The target is the VPS28 C-terminal domain-containing protein from Enterobacterales.

Target sequence: MTGWHLKLWRKSMLWKRERAATELGVSLRTYKSYENAKEVKRAVGLATVTLSLISMMPTLKTEQVSRERLVQLLGEMTESVNTEG

Starting nanobody (VHH), numbered sequentially along the chain: DVQLVESGGGLVQAGGSLRLSCAASGFTIGLYNTYWGRQAPGKGREWVSGIANNGDNIAYASSVKGRFTISRDNAKNTLYLQMNNLKPEDTALYYCAKLGPNPFKPYSEEGYYYWGQGTQVTVSS

This is the structural model for those sequences.
């Protein structure tokens, strides 16, 4: 995972850097360094998958989502993490 | 079999209104962060408005804030853009996009973003 990928992920969440830092449990300065890094450590990448899943939980609780759609979603979320391990 | 089909575009006089629809199939729209973009002739793609998957965060480009309203109907699996007080500079191909949930696909800005074919909005002066 690169800092550029992390930036795209944050923008997809519609978050400012301040919120992303809070959600990752780091200072704003540390978070900004992550987005500027050539690579970020695997733990940060795993955290983004977890935070994305948490953001989906309200919809998963209220909408009827088929097993097929859920497997599709989880597969998409974990694909690169599984291959980079 | 992800598909996004935009509709509701057309020719409208300046100051007019249009409502765009984006019908999603092959995925549950409320599980993904989605947005509207546009592309004017001879220009790159411009982000217009986005809505978070849980609906708790909505954002607009400064050029459309106060005039455009994004919304989503999860029961209909559809994203909307209400466009009011349209200006000639709003003329563009409007498309909706689904953001992929995995940011680790490095060459897949296209694979991270899925776009519909778009609906044309033309605003005459």
């Amino acid at each position: 995972m690169t800092g550029w990928h992390l930036k795209l992920w944050r923008k997809s969440m519609l978050w400012k850097r301040e919120r992303a830092a809070t959600e990752l449990g780091v200072s704003l300065r540390t978070y900004k360094s992550y987005e500027n890094a050539k690579e970020v450590k695997r733990a940060v990448g795993l955290a983004t998958v977890t935070l994305s899943l948490i953001s989906m939980m309200p919809t998963l609780k209220t909408e009827q989502v088929s097993r097929e759609r859920l497997v599709q979603l989880l597969g998409e979320m974990t694909e690169s993490v599984n291959t980079e391990g | 079999d992800v598909q996004l089909v935009e509709s509701g575009g057309g020719l409208v006089q300046a100051g007019g209104s249009l409502r765009l629809s984006c019908a999603a199939s092959g995925f549950t729209i409320g599980l993904y962060n989605t947005y509207w973009g546009r592309q004017a002739p001879g220009k790159g793609r411009e982000w217009v408005s986005g809505i978070a998957n849980n609906g708790d965060n909505i954002a607009y480009a400064s050029s459309v804030k106060g005039r455009f309203t994004i919304s989503r109907d999860n029961a209909k699996n559809t994203l909307y853009l209400q466009m009011n007080n349209l200006k000639p500079e709003d003329t563009a191909l409007y498309y909706c996009a689904k953001l992929g949930p995995n940011p680790f696909k490095p060459y897949s800005e296209e694979g991270y973003y899925y776009w519909g074919q778009g609906t044309q909005v033309t605003v005459s002066s």

All structures and binding outcomes described here are computed predictions, not measurements.

The first variant, P103W/F104I in the binder's CDR3, is predicted to bind about as tightly as the starting design. P103 rests against target W9, and the larger tryptophan also reaches target M1, H5 and S80. Isoleucine at 104 keeps the phenylalanine's contact with target S80 but gives up M1 and V81. A gain at one position may offset a loss at the other. The starting design remains the parent.

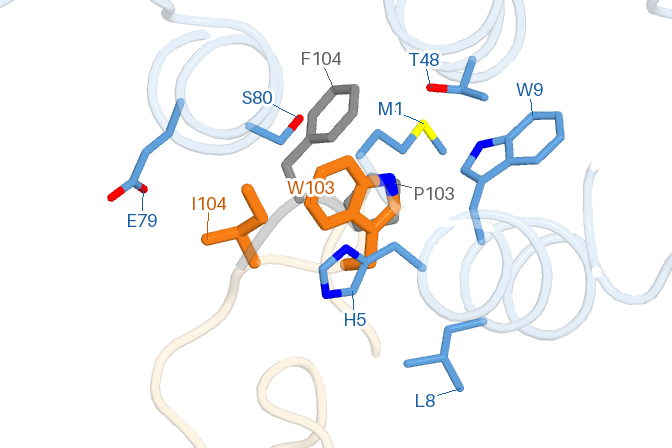
P103W/F104I near target M1, H5, W9 and S80, with old side chains in gray, new ones in orange and target residues in blue. In every panel, a dashed line is a polar contact in that particular model; the description keeps to bonds found in a majority of the models.

P103V leaves predicted affinity essentially unchanged and is not kept. Valine preserves the contact with target W9 and adds L8, suggesting that another small nonpolar side chain can stand in for proline here.

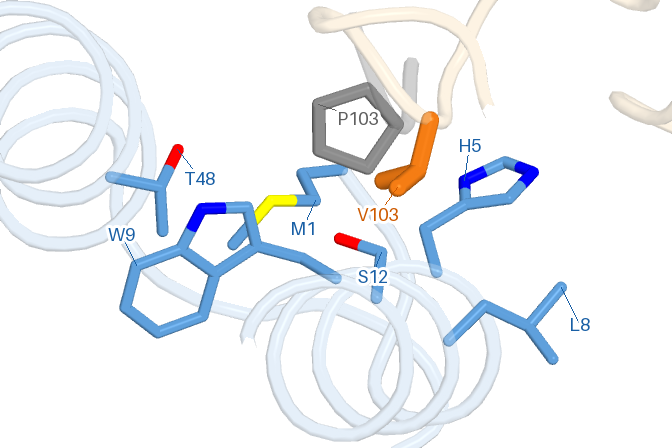
P103V beside target L8, W9 and S12.

L31Y/P103K is less likely to bind, by the model. In the parent, binder L31 in CDR1 nestles among target T59, L60, V65 and L73, while P103 meets target W9. The variant cannot be placed reliably, so its contacts are unknown. Tyrosine may be too bulky for the leucine's site, or a charged lysine may suit W9 poorly.

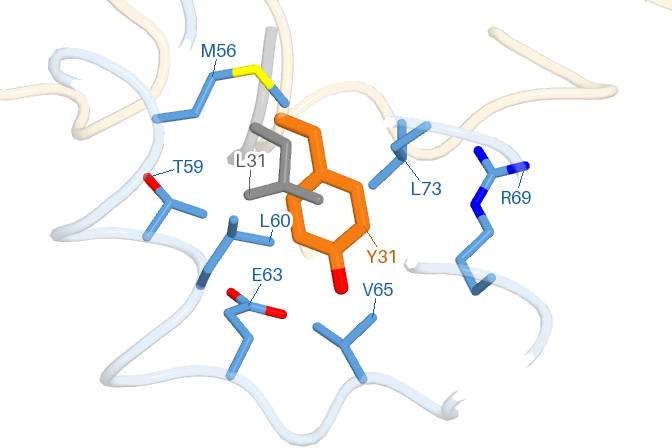
L31Y with target T59, L60, V65 and L73.

With L31H, predicted affinity is lower than the parent's. No dependable bound arrangement emerges, but this time position 31 alone is responsible. The target surface around L60, V65 and L73 is aliphatic and probably accommodates leucine better than a polar imidazole ring.

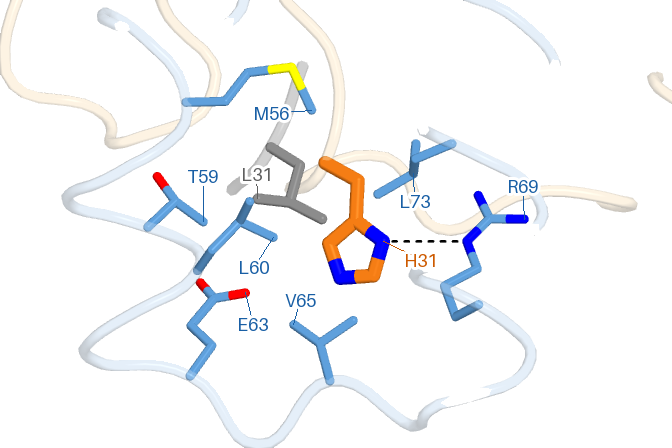
L31H with target M56, L60, V65 and L73.

L31D/N33F is predicted to bind more weakly, and its position on the target is uncertain. Aspartate would bring a charge to the hydrophobic patch that L31 occupies. Phenylalanine, meanwhile, cannot reproduce the side-chain hydrogen bond from binder N33 to the backbone of target S12. Either mutation could account for the decline.

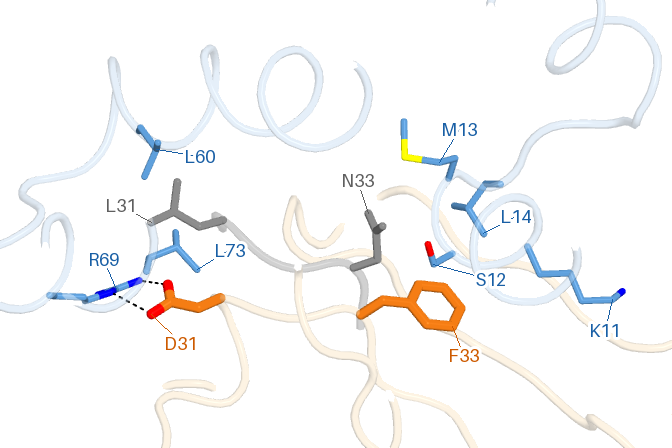
L31D/N33F with target S12, L14, L60 and L73.

N57T/F104G makes no appreciable difference to predicted affinity. In CDR2, threonine stays against target L14 but lacks the asparagine's hydrogen bond to that residue's backbone. Glycine removes the ring that lay against target M1, S80 and V81, leaving only glancing contact with M1, H5 and S80. Binder Y32 also loses its hydrogen bond to target E76. The parent is retained.

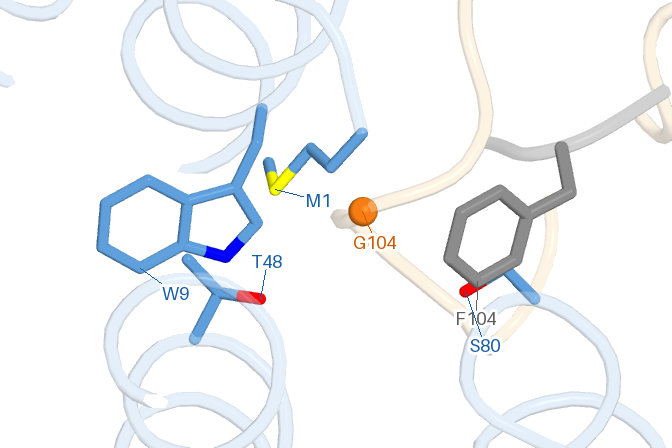
F104G near target M1, W9 and S80, with the parent superimposed on the variant's pose.

The K105R variant is about as likely to bind as the parent, by the model, and is set aside. Lysine forms a salt bridge with target E79, whereas arginine, despite its equal charge, merely grazes target H5. New contacts elsewhere may compensate: binder N53 meets target M56, F104 meets target V49, and N57 hydrogen-bonds to the backbone of target M13.

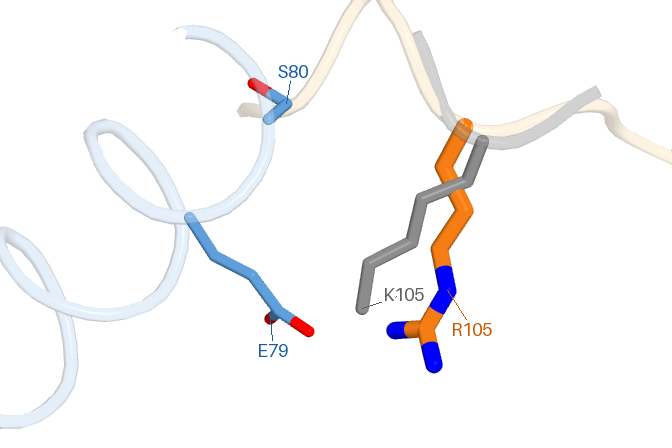
K105R with target E79 and S80.

N57T on its own is predicted to bind more tightly and becomes the parent. Threonine still lies against target L14 and exchanges the hydrogen bond to its backbone for one to target R19, so this compact, partly polar side chain seems to suit both neighbors. Elsewhere, binder T28 and L31 gain contact with target V65 and M56, respectively, and Y35 bonds to the backbone of target S12, although the bond from Y32 to target E76 is lost. Comparison with N57T/F104G suggests that the glycine cancels this benefit.

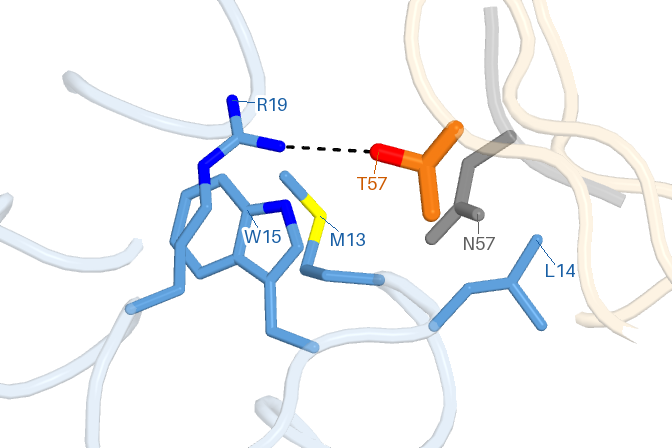
N57T beside target M13, L14, W15 and R19.

For D56G/F104G, predicted affinity is far lower than that of the new parent. There, binder D56 forms a salt bridge with target R19, and F104 sits against target M1, H5, S80 and V81. Neither glycine keeps a consistent contact. The T28, L31 and Y35 contacts that accompanied N57T also disappear, and new hydrogen bonds to target Q72 and E76 evidently do not make up the difference. Stripping side chains from both CDR2 and CDR3 plausibly explains the size of the drop.

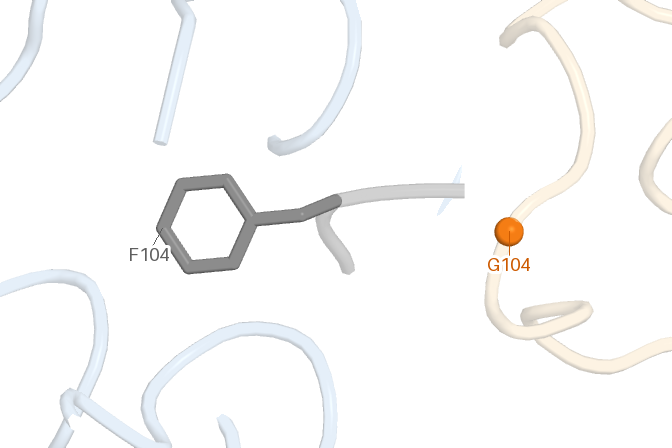
F104G with the parent superimposed on the variant's pose and no target residue near enough to draw.

N54Y is much less likely to bind, by the model. The parent's asparagine fits against target S55 and P58, but the variant yields no trustworthy complex. A large aromatic ring may not fit where CDR2 approaches this helical stretch of the target.

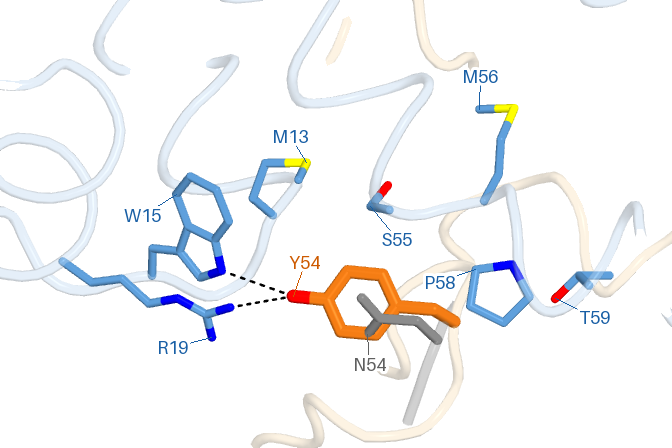
N54Y with target W15, R19, S55 and P58.

G30Q lowers predicted affinity sharply. Binder G30 hydrogen-bonds through its backbone to target T59, and with glutamine there the binder's placement becomes uncertain. Glycine may permit a close approach or a CDR1 backbone conformation that a side chain hinders.

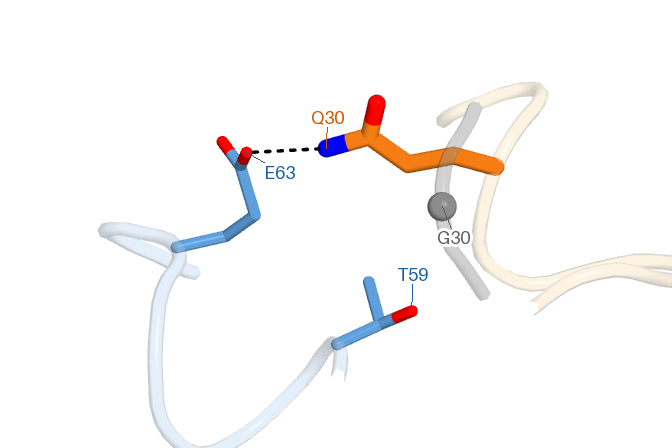
G30Q with target T59 and E63.

The D56Q variant is predicted to bind more weakly. Neutral glutamine cannot replace the aspartate's salt bridge with target R19 and finds no lasting partner, which argues that the negative charge matters. CDR1 contacts shift too: binder T28 leaves target V65 and L31 leaves target M56 and T59, while G26 and N33 gain contacts with target R69 and S12, respectively.

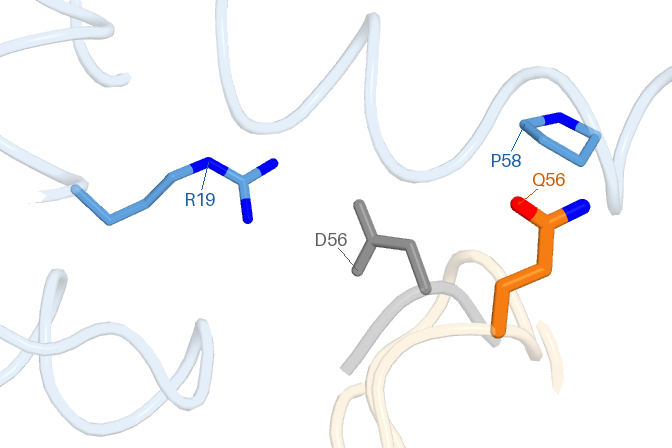
D56Q with target R19 and P58.

With P106A/Y107K, predicted affinity is higher, and both mutations join N57T in the parent. P106 only brushes target L8, whereas A106 makes a backbone hydrogen bond to target H5. Replacing proline frees an amide NH and relaxes the backbone, either of which could enable that bond. K107 gives up the tyrosine's packing against target L8 and just skims W4, but binder E109 now meets L8. Binder T28 also bonds to target R69 and Y35 settles against target S12, while N102 loses its packing with target E76. The two mutations' contributions cannot be separated.

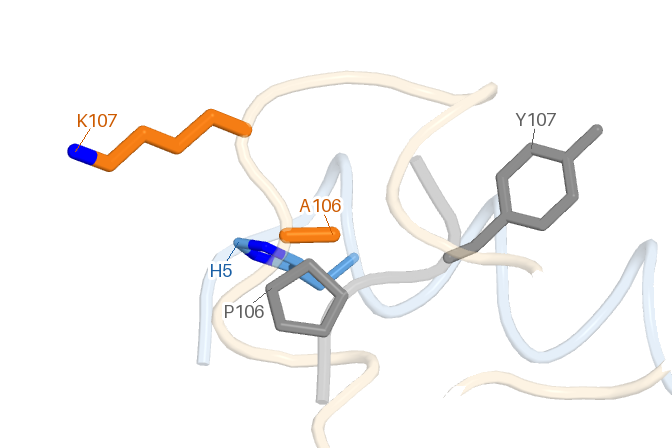
P106A/Y107K near target H5, with the parent superimposed on the variant's pose.

N53K is predicted to bind far more weakly than this parent. Asparagine both touches target S55 and hydrogen-bonds to it. Lysine lies along target S55 and M56 without that bond. The likely cost is a lost polar pairing together with an unpartnered charge beside a methionine.

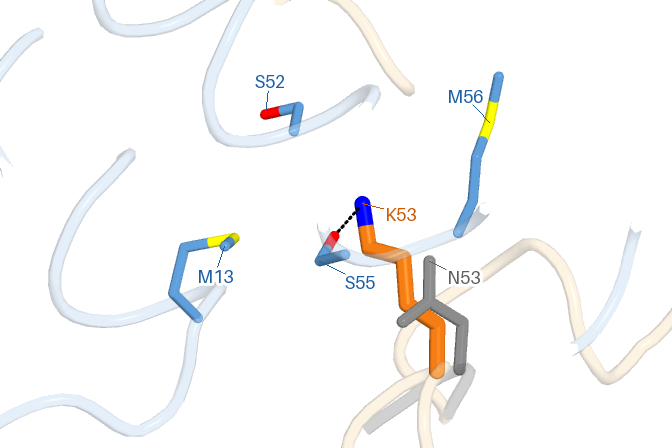
N53K among target M13, S52, S55 and M56.

By the model, G30S/Y113N is far less likely to bind. Serine retains the backbone bond to target T59 and adds a hydrogen bond to target E63. Asparagine at 113, however, loses the tyrosine's contact with target S12, and binder Y35 disengages from target S12 and L14, although P103 picks up target L8. Y113 may help to organize the interface around S12, but the serine could also contribute to the loss.

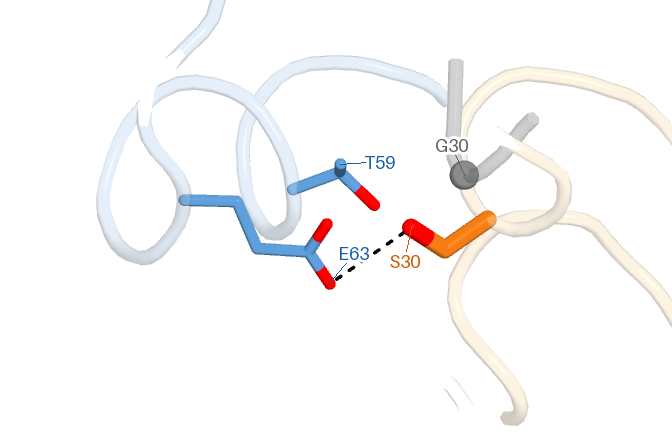
G30S with target T59 and E63.

G30S/F104S has lower predicted affinity than the parent. Binder S30 again bonds to target T59 and E63. S104 preserves a backbone hydrogen bond to target H5 but loses the ring's packing against target M1, H5, W9 and S80, and binder T28 no longer bonds to target R69. Lost aromatic packing is a plausible cause, as is the replacement of G30. In neither serine-30 variant does the extra bond to E63 bring a net gain.

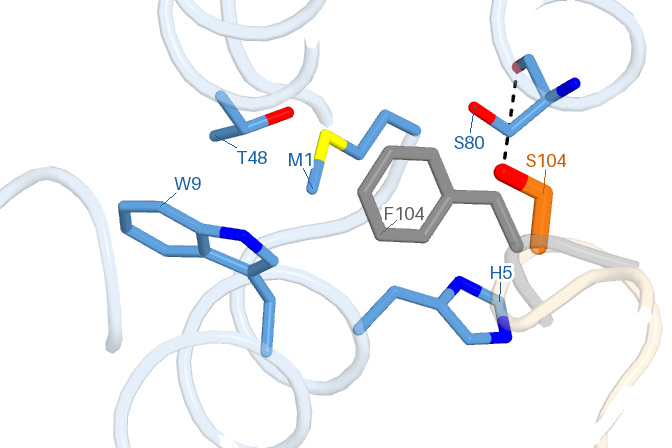
F104S with target M1, H5, W9 and S80.

L99A is predicted to bind more tightly and is carried forward into the parent. The contacts do not explain why: leucine and alanine both make only marginal contact with target S12, and the hydrogen bond from binder T28 to target R69 is lost. A smaller residue at the base of CDR3 might let the loop settle more easily.

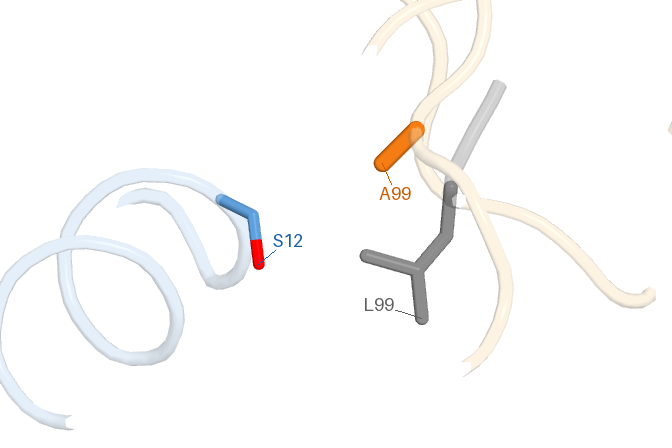
L99A beside target S12.

Predicted affinity is lower for P101R. Proline contacts target E76, while arginine stretches across target M56, L73, E76 and M77, and binder L31 loses its contact with L73. Despite the nearby glutamate, this surface is mostly hydrophobic, so arginine may bury its charge poorly and compete with L31. The loop may also miss the rigidity of proline.

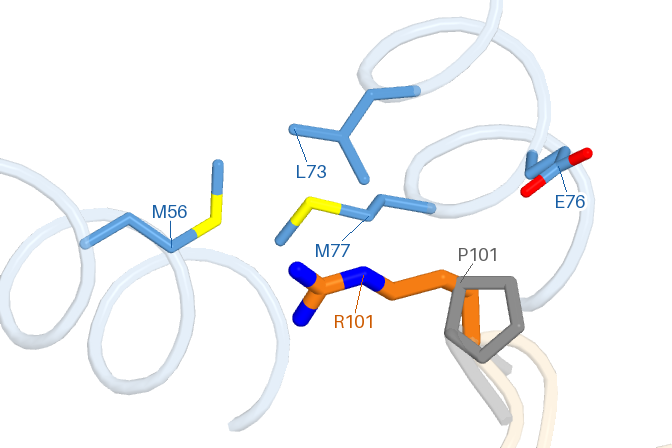
P101R among target M56, L73, E76 and M77.

The G30L variant is predicted to bind more weakly. Leucine keeps the backbone bond to target T59 and adds packing there, but neighboring binder L31 comes away from target M56, V65 and L73. Together with the glutamine and serine variants, this suggests that a side chain at 30 disturbs how CDR1 sits, even when it makes contacts of its own.

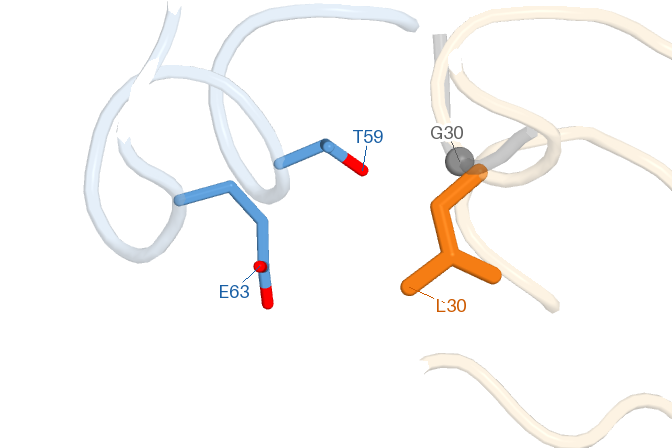
G30L with target T59 and E63.

The best design overall is N57T/L99A/P106A/Y107K, which is predicted to bind far more tightly than the starting nanobody, with a confidently modelled interface.

Final sequence: DVQLVESGGGLVQAGGSLRLSCAASGFTIGLYNTYWGRQAPGKGREWVSGIANNGDTIAYASSVKGRFTISRDNAKNTLYLQMNNLKPEDTALYYCAKAGPNPFKAKSEEGYYYWGQGTQVTVSS

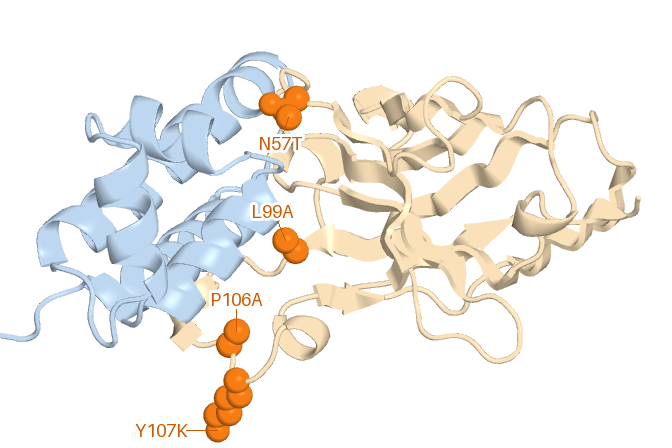
The final complex, with the target in pale blue, the binder in pale orange and the side chains of N57T/L99A/P106A/Y107K as orange spheres.

For this target, the predictions favor a binder that engages through all three CDRs. In CDR1, they favor glycine at 30, bonded through its backbone to target T59, and leucine at 31 in the hydrophobic patch of target M56, L60, V65 and L73. Binder N33 and Y35 supply hydrogen bonds to the backbone of target S12. In CDR2, they favor short polar side chains: asparagines at 53 and 54 against target S55 and P58, with aspartate at 56 and threonine at 57 both engaging target R19.

In CDR3, the predictions favor alanine at 99, proline at 101 and the A106/K107 pair, with the backbone at 106 bonded to target H5. A large hydrophobic residue appears preferable at 104, near target M1 and H5, although that position is never varied alone. Position 103 accepts proline or valine against target W9, and 105 accepts lysine or arginine. The changes to avoid are side chains at 30, polar or charged residues at 31, long cationic residues at 53 or 101, an aromatic ring at 54, loss of the charge at 56 and, less certainly, loss of the tyrosine at 113.